The target is a J domain-containing protein.

Target sequence: MRILTSFPEYVVANPYEVLGVTPAASAADIQKAYRKLAKQLHPDLNPGDKSAEEKFKEVAGAYDLLSDADKRKRFDNGEIDATGAERPQHNFYRDYATSDNGHHYTDHSGYADFMDTDDAFAELLRQGQRARANRRGRDLHYSLAIDFADSITGTSKRLTLPDGDTLDVRIPPGVVDGQVLRLKGKGAPGSGKGAAGDALIEVEVVPDRRFTRDGDNISLELPISLSEAVLGGRVRVPTPTGDVTMSVPKGSNTGTTLRLKGKGAPHSGGGFGDQFVKLKVVLPRTPDLELEAFVSNWEKGKDFNPREDRTS

Starting minibinder sequence: MTYDGLYITKDDDGEEWVILIKKLKNFIHIRLIAPKHLTKKQKEIVEYYRKLYPGETFFNFEIEL

In silico complex, binder last:
């Protein structure tokens, strides 16, 4: 059974879990766990392995937090997070009493015992401390699916995160599929004097069955009836901003392309592209006896051979 | 697909969004799903967990969607 009170738990690992110990672990147990993991992850044993390097930094950070009795006490009380950063007052302290089973630990045998000097151990501590000093926070990677129409018109949403913070998602008009939007300072918090990272939002534009996009222009294939093609008429045409009425010229045919000026995507620098409406003449799906009777006696129609006319 | 967590939140119009969290080797990927883009399977799974844990908005365990 999981109790969910905070979103940041997924962003930063619990230091006890990082070291593979319980919150009740003695200072000596914490030191022993650190020595084992640090030796396994040492850069000399894992040259060029970025995964091991990041894990080494994570292990060193967990030990730095838990080896200091004051920092450990403050973390266990919810006064600081797993990075050692002060929790905002609006991230209310009641969560720390129930998170991670709320263990608070003191150990009178502890602090002096784990400070036993070893040339190799002292070197590991120095390497861990150097790796953590004043690091910029990590960028957070998001993906967001939006409708085709929203990609043209833009959209803006504000989401409330579990810790009470807000995420402002602003999708500018004319965004393209796969475009990455950067929100400065909305990533993970930095360590020491390091700045927070950024939020990177990859926009996924859901394909629309009706619309395709080519640059700043939009294309739509519009089915029209035989009567609309022959006689002309007024038809409703979808656009990203709603339907409009447009005139179909008398004598229109499949492949006739009409233009809705300014109904495309925004240009960089201002203005809009256009929507092109490609007409497609569609006959009734079911047999129509009146149409069959007409075409059976329509000699001009029988003389027309569309496979010989290469100019249309 | 398997996710490591699921969060339900509201936008400023009161619509409920789903946030999916996936831990990758070197980063955390966060998928934001508006209600109109939830699949039928995703909606069923969200409703299953909402009924199982009334009042909870965040589920920190492995979820297959």
């Amino acid at each position: 059974m999981r109790i969910l009170t905070s979103f940041p738990e997924y962003v930063v690992a619990n230091p006890y879990e990082v070291l593979g110990v319980t919150p009740a672990a003695s200072a000596a147990d914490i030191q022993k766990a650190y020595r084992k993991l640090a030796k396994q992850l040492h850069p000399d044993l894992n040259p060029g392995d970025k995964s091991a390097e990041e894990k080494f930094k994570e292990v060193a950070g967990a030990y730095d937090l838990l080896s200091d009795a004051d920092k450990r006490k403050r973390f266990d009380n919810g006064e600081i997070d797993a990075t050692g950063a002060e929790r905002p007052q609006h991230n209310f302290y009641r969560d720390y009493a129930t998170s991670d089973n709320g263990h608070h630990y003191t150990d009178h045998s502890g602090y002096a015992d784990f400070m036993d000097t070893d040339d190799a151990f002292a070197e590991l501590l120095r390497q861990g401390q150097r790796a953590r000093a004043n690091r910029r926070g990590r960028d957070l990677h998001y993906s967001l699916a939006i409708d085709f129409a929203d990609s043209i018109t833009g959209t803006s949403k504000r989401l409330t995160l579990p810790d009470g913070d807000t995420l402002d998602v602003r999708i500018p008009p004319g965004v393209v599929d796969g475009q990455v939007l950067r929100l400065k300072g909305k990533g993970a918090p930095g360590s020491g004097k390091g700045a927070a990272g950024d939020a990177l939002i990859e926009v996924e534009v859901v394909p629309d069955r009706r619309f395709t996009r080519d640059g700043d222009n939009i294309s739509l294939e519009l089915p029209i009836s035989l009567s609309e093609a022959v006689l002309g008429g007024r038809v409703r045409v979808p656009t990203p901003t709603g339907d409009v009425t447009m005139s179909v010229p008398k004598g229109s045919n499949t492949g006739t392309t009409l233009r809705l000026k300014g109904k495309g995507a925004p240009h960089s620098g201002g203005g809009f592209g256009d929507q092109f409406v490609k007409l497609k003449v569609v006959l009734p799906r079911t047999p129509d006896l009146e149409l069959e009777a007409f075409v059976s006696n329509w000699e001009k129609g029988k003389d027309f051979n569309p496979r010989e006319d290469r100019t249309s | 697909m398997t996710y490591d967590g699921l969060y339900i939140t509201k936008d400023d119009d009161g619509e409920e969004w789903v946030i999916l969290i996936k831990k990758l080797k070197n980063f955390i990927h966060i998928r934001l799903i508006a209600p109109k883009h939830l699949t039928k399977k995703q909606k069923e799974i969200v409703e299953y967990y909402r009924k199982l844990y009334p009042g909870e908005t965040f589920f920190n365990f492995e979820i297959e969607l």

All structures and effects on binding described here are predicted by computation, not measured.

## Step 1: H29I

The binder's His29, in its third strand, rests against target His141 and Tyr142 and hydrogen-bonds to Ser143. The replacement H29I is disfavored by the calculation, and the starting design remains the current lead. The variant has no reliable binding pose, possibly because isoleucine cannot supply the side-chain hydrogen bond.

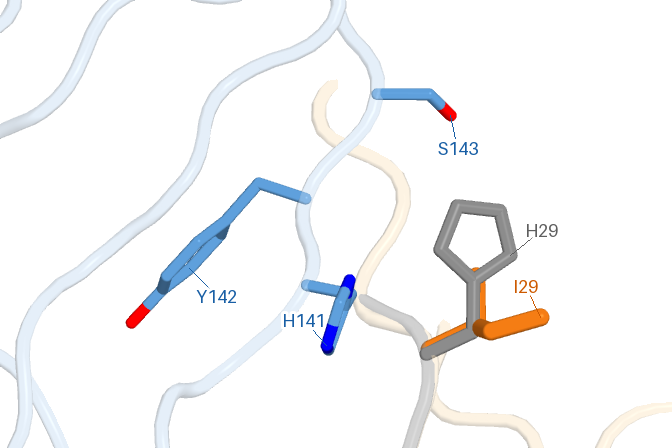
H29I overlaid on the earlier pose, with the old side chain gray, the new one orange, and target His141, Tyr142 and Ser143 blue. Here and below, any dashes link polar atoms that lie close in one sampled model; a bond that most other predictions lack is treated as absent in the text.

## Step 2: D4S and F27W

D4S replaces a first-strand residue with no lasting target contact, and F27W enlarges a loop residue lying against target His141. The pair is predicted to be about neutral and is not kept. Trp27 still meets His141, Ser4 has no steady partner, and a shift brings binder Leu32 against target Leu144. The larger ring appears to add little.

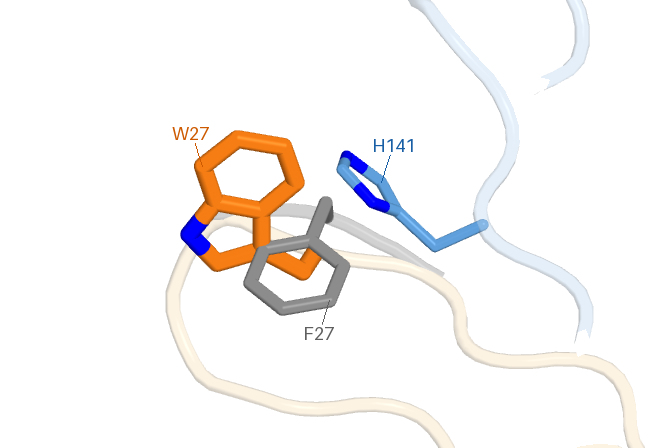
F27W beside target His141, with the old binder overlaid on the new pose.

## Step 3: Y7I and N60P

The binder's first-strand Tyr7 contacts target Pro162, while its loop residue Asn60 grazes target Glu9. Together, Y7I and N60P are predicted to be deleterious, so the lead stands.

Ile7 still reaches Pro162, and Pro60 makes no steady contact. As the binder moves, its Glu15 pairs with target Lys157, its Leu32 trades target Tyr142 for Leu144, and a hydrogen bond to the backbone of target Ala145 passes from binder His37 to Leu32. These exchanges do not clearly explain the result or single out either replacement.

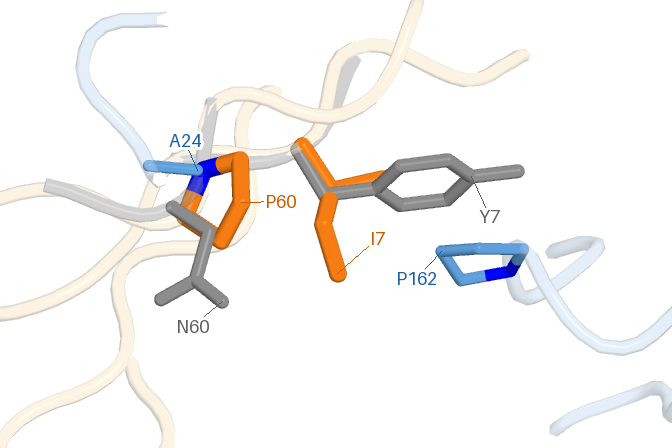
Y7I and N60P with target Ala24 and Pro162, the old binder overlaid on the new pose.

## Step 4: D11H

Asp11, in the binder's first strand, forms a salt bridge with target Lys157. The calculation strongly disfavors D11H, which is dropped. No dependable pose emerges. Losing the charge pair may contribute, but the bulky, rigid ring may also simply fit this position poorly.

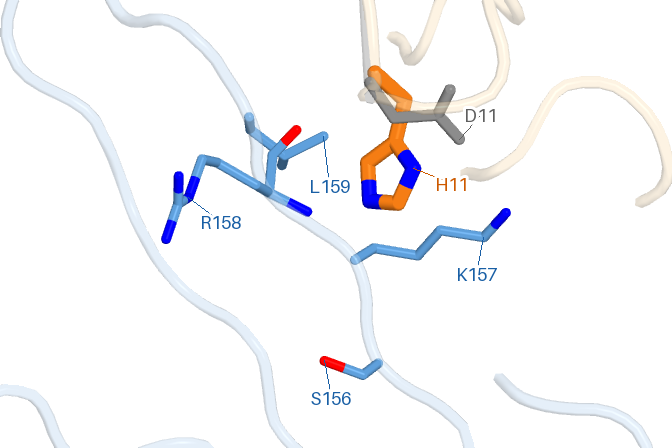
D11H overlaid on the earlier pose, near target Ser156, Lys157, Arg158 and Leu159.

## Step 5: R31S and E56M

The binder's third-strand Arg31 forms a salt bridge with target Glu204, and its loop residue Glu56 only brushes target Leu4. R31S with E56M is predicted to be highly deleterious and is discarded. The variant cannot be placed with confidence. Loss of the salt bridge is a plausible cause, although the two replacements are not tested separately.

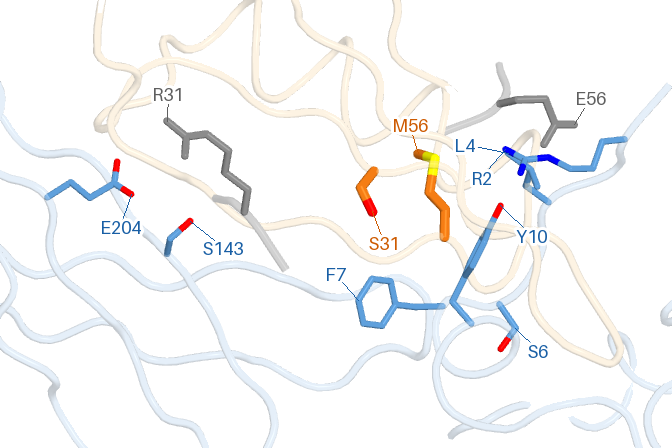
R31S and E56M overlaid on the earlier pose, with target residues including Leu4 and Glu204.

## Step 6: D12I and L24K

Both replacements fall in binder loops. Asp12 lies against target Arg158, and their backbones share a hydrogen bond; Leu24 has no steady partner. D12I with L24K is favored by the calculation and becomes the current lead.

Ile12 preserves both interactions with Arg158, while Lys24 makes no lasting contact. In a shifted pose, binder Asp11, Ile30 and Leu32 gain contacts with target Leu159, Tyr93 and Leu144, respectively, and binder Asp11 and Asp13 lose their salt bridges to target Lys157. The added packing may outweigh those charge pairs, but neither replacement can be credited alone.

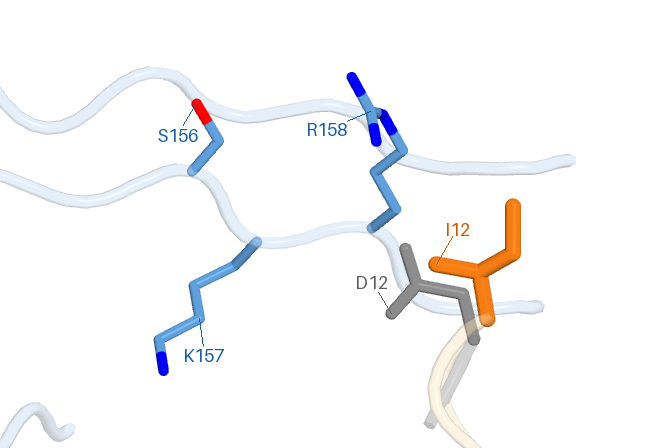
D12I beside target Ser156, Lys157 and Arg158.

## Step 7: K36R

Lys36, in a binder loop, forms a salt bridge with target Asp147. K36R is predicted to be deleterious and is not retained. Arg36 keeps the bridge, but the pose shifts and its positive charge sits near target Lys157. Repulsion between them probably accounts for the penalty.

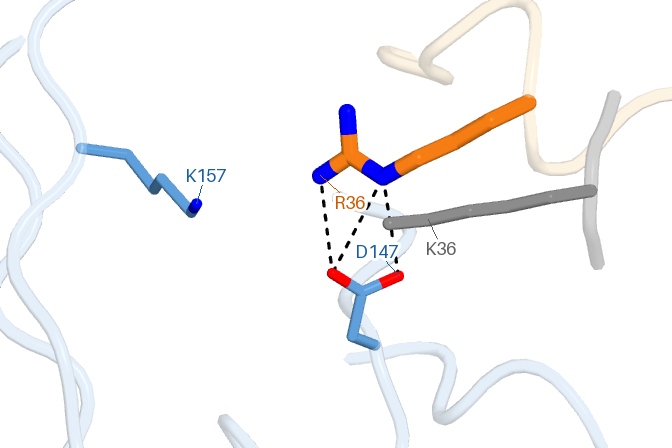
K36R with target Asp147 and Lys157.

## Step 8: F27H and K36R

This step combines F27H, at the binder loop contact with target His141, and K36R, at the salt bridge to target Asp147. The pair is strongly disfavored by the calculation, leaving the lead unchanged. No trustworthy pose is found. Since K36R alone carries a smaller penalty, the smaller, more polar ring at position 27 probably adds to the damage.

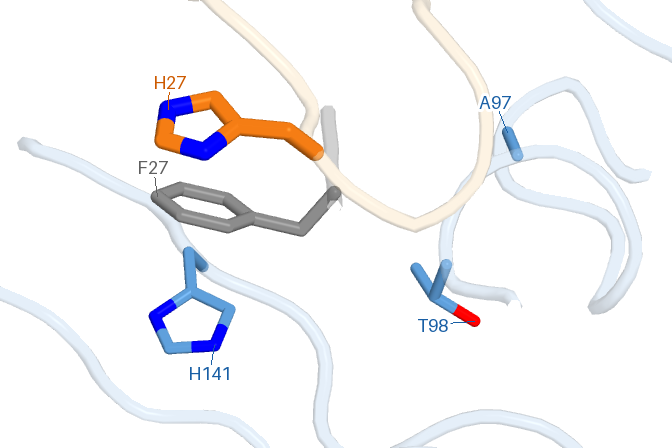
F27H overlaid on the earlier pose, near target Ala97, Thr98 and His141.

## Step 9: D11Q, I30K and L52K

In the current lead, first-strand Asp11 touches target Leu159. The binder's third-strand Ile30 contacts target Phe92, Tyr93 and Tyr142 and pairs through its backbone with His141 and Ser143. Leu52, in the binder's helix, has no steady target contact. D11Q, I30K and L52K are jointly predicted to be beneficial, and all are carried forward.

Gln11 lies against target Thr160 and hydrogen-bonds to its backbone, so position 11 need not be acidic. Lys30 retains the backbone pairing and the Tyr142 contact while exchanging the other aromatic partners for a salt bridge to target Glu9. Lys52 remains unengaged. The pose also shifts, bringing binder Ile28 against target Glu9 and Tyr10, and binder His29 against target Ser143. The new polar interactions plausibly drive the gain, though their individual shares are unknown.

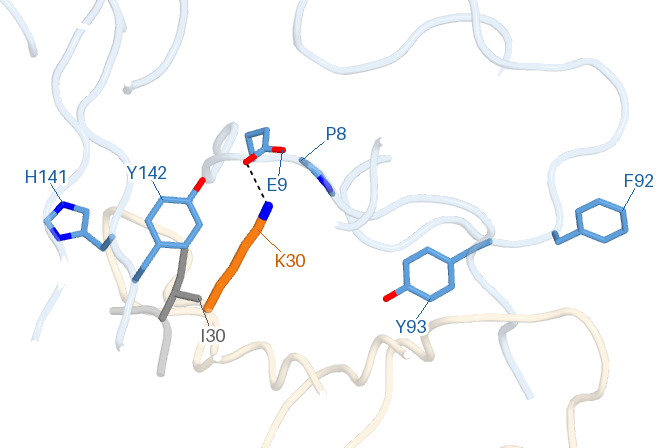
I30K among target Pro8, Glu9, Phe92, Tyr93, His141 and Tyr142.

## Step 10: Y7E

The binder's first-strand Tyr7 now hydrogen-bonds to the backbone of target Phe7 as well as touching Pro162. Y7E is predicted to be severely deleterious and is set aside. Glu7 holds neither contact. The binder moves, its Asp13 regaining the bridge to target Lys157, while its Trp17, Ile19 and His29 lose packing against target Leu159, Pro162 and Ser143, respectively. The aromatic ring may help seat this face, which would also fit the result with isoleucine in step 3.

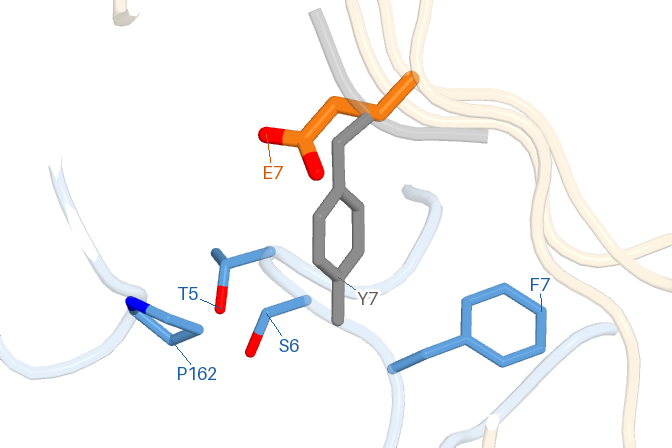
Y7E with target Thr5, Ser6, Phe7 and Pro162.

## Step 11: I12E

The binder's loop residue Ile12 leans against target Arg158. The calculation favors I12E, and this variant takes over as the current lead. Glu12 maintains the packing and adds a salt bridge to Arg158, although binder Asn60 loses contact with target Leu4. Glutamate seems to suit both parts of arginine, offering methylene groups to its stem and a carboxylate to its charged tip.

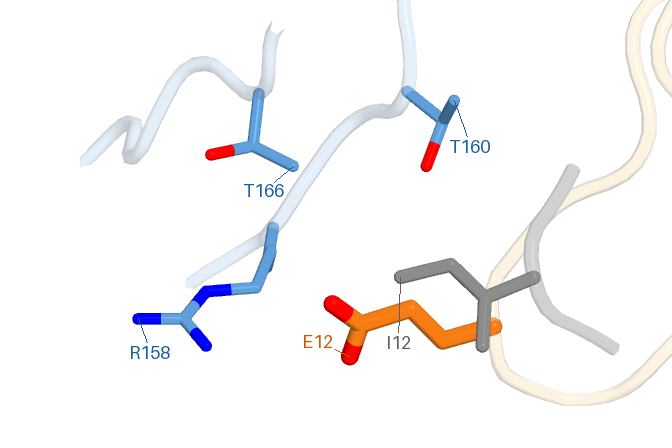
I12E beside target Arg158, Thr160 and Thr166.

## Step 12: E12D

E12D removes one methylene group from the loop side chain paired with target Arg158. This replacement is disfavored by the calculation, so Glu12 stays. Asp12 only skims target Arg158 and Thr160, and binder Phe58 loses contact with target Thr5. Negative charge apparently helps here only with enough reach.

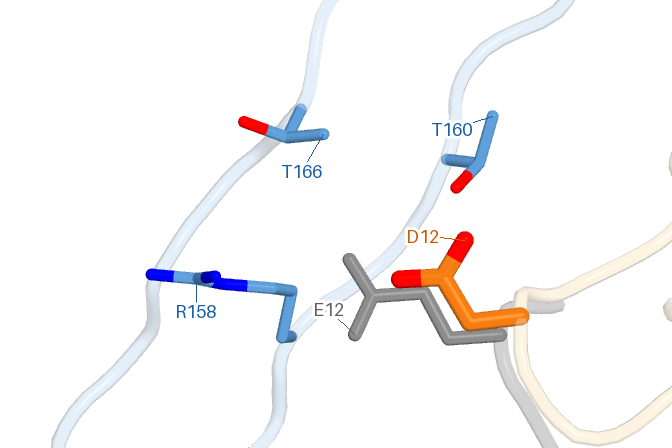
E12D beside target Arg158, Thr160 and Thr166.

## Step 13: L32E

Leu32, in the binder's third strand, nestles against target Tyr142 and Leu159, while its backbone pairs with Ser143 and Ala145. L32E is predicted to be highly deleterious and is rejected. No reliable pose remains. A carboxylate in this largely nonpolar site would probably shed water without compensation, unsettling the adjoining strand pairing.

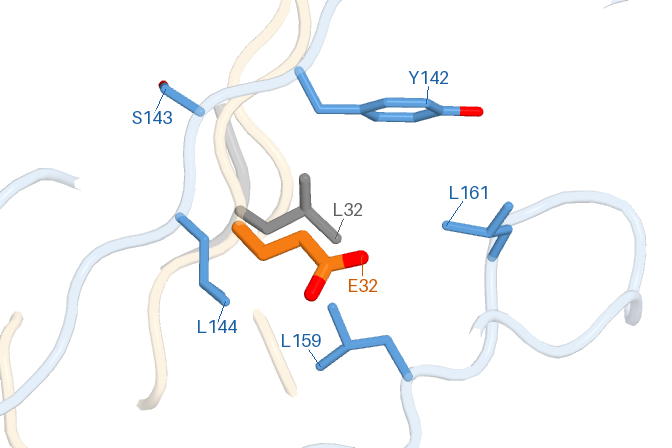
L32E overlaid on the earlier pose, among target Tyr142, Ser143, Leu144, Leu159 and Leu161.

## Step 14: K10G

The binder's first-strand Lys10 makes only glancing contact with target Thr160. K10G is strongly disfavored by the calculation and is not adopted. Gly10 still grazes Thr160, and binder Ile33 gains contact with target Ala145. However, binder Thr9 loses its packing against target Thr160 and Leu161, and binder Gln11 loses its hydrogen bond. Glycine is flexible and a poor strand former, so it may loosen the backbone that positions both neighbors.

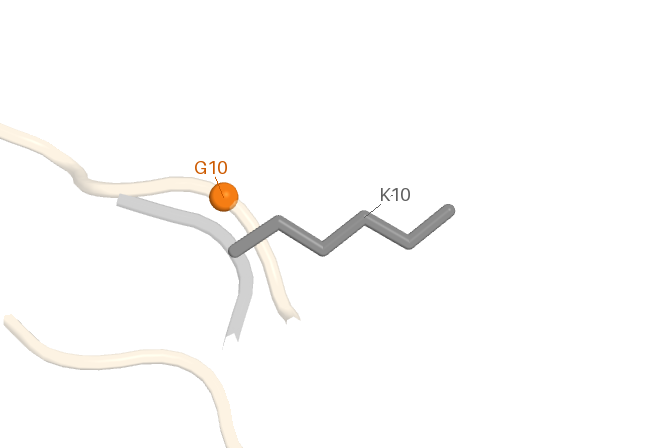
K10G, with no target residue near enough to be drawn.

## Step 15: I28L, L32E and K36F

In the binder's third strand, Ile28 contacts target Phe7, Glu9, Tyr10 and Val11, and Leu32 sits against target Tyr142 and Leu159. Its loop residue Lys36 pairs with target Asp147. The combination of I28L, L32E and K36F is predicted to be severely deleterious, and the lead is retained. The variant has no convincing pose. L32E could suffice to explain this, given step 13, so the effects of reshaping position 28 and removing the charge at 36 remain unresolved.

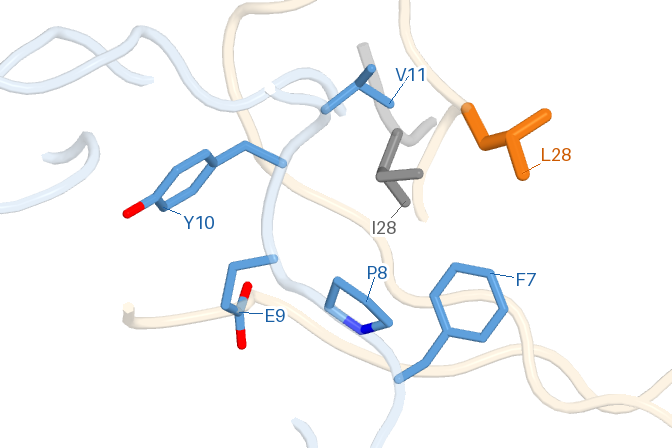
I28L overlaid on the earlier pose, beside target Phe7, Pro8, Glu9, Tyr10 and Val11.

## The resulting design

The best design is the lead from step 11, which differs from the start by D11Q, D12E, L24K, I30K and L52K. The calculation strongly favors it over the starting design and models its interface with confidence.

Final sequence: MTYDGLYITKQEDGEEWVILIKKKKNFIHKRLIAPKHLTKKQKEIVEYYRKKYPGETFFNFEIEL

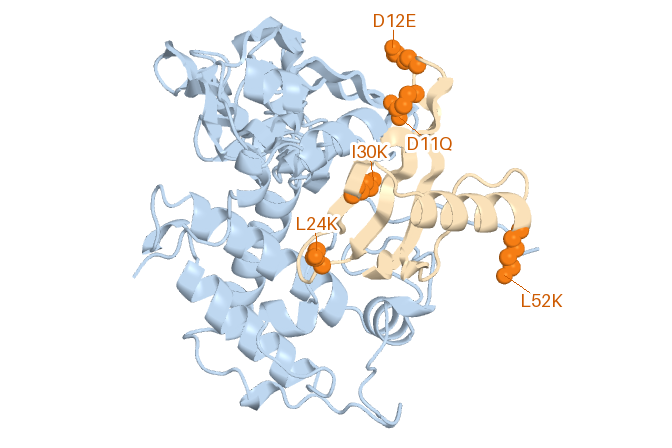
The final complex, with the target pale blue, the binder pale orange and side chains that differ from the start as orange spheres.

The predictions favor a binder whose third strand pairs, through the backbone at positions 30 and 32, with target His141, Ser143 and Ala145. Along this strand they support nonpolar leucine at 32 and hydrogen-bonding histidine at 29, with a hydrophobic aromatic ring nearby at 27. Binder Ile28 covers target Phe7 and Glu9 through Val11, and binder Trp17 covers target Leu144 and Leu159, though neither is tested alone. In the first strand, the preferences are tyrosine at 7, a strand-supporting residue at 10 and, on joint evidence, glutamine at 11.

Around this core, the predictions favor complementary charges of suitable length and shape. The clearest cases are binder Glu12 opposite target Arg158 and binder Lys36 opposite target Asp147. Binder Lys30 and Arg31, facing target Glu9 and Glu204, draw support only from combined replacements. The calculations argue against glutamate at 7 or 32, glycine at 10, histidine at 11 and isoleucine at 29, and even against the charge-preserving choices of aspartate at 12 and arginine at 36.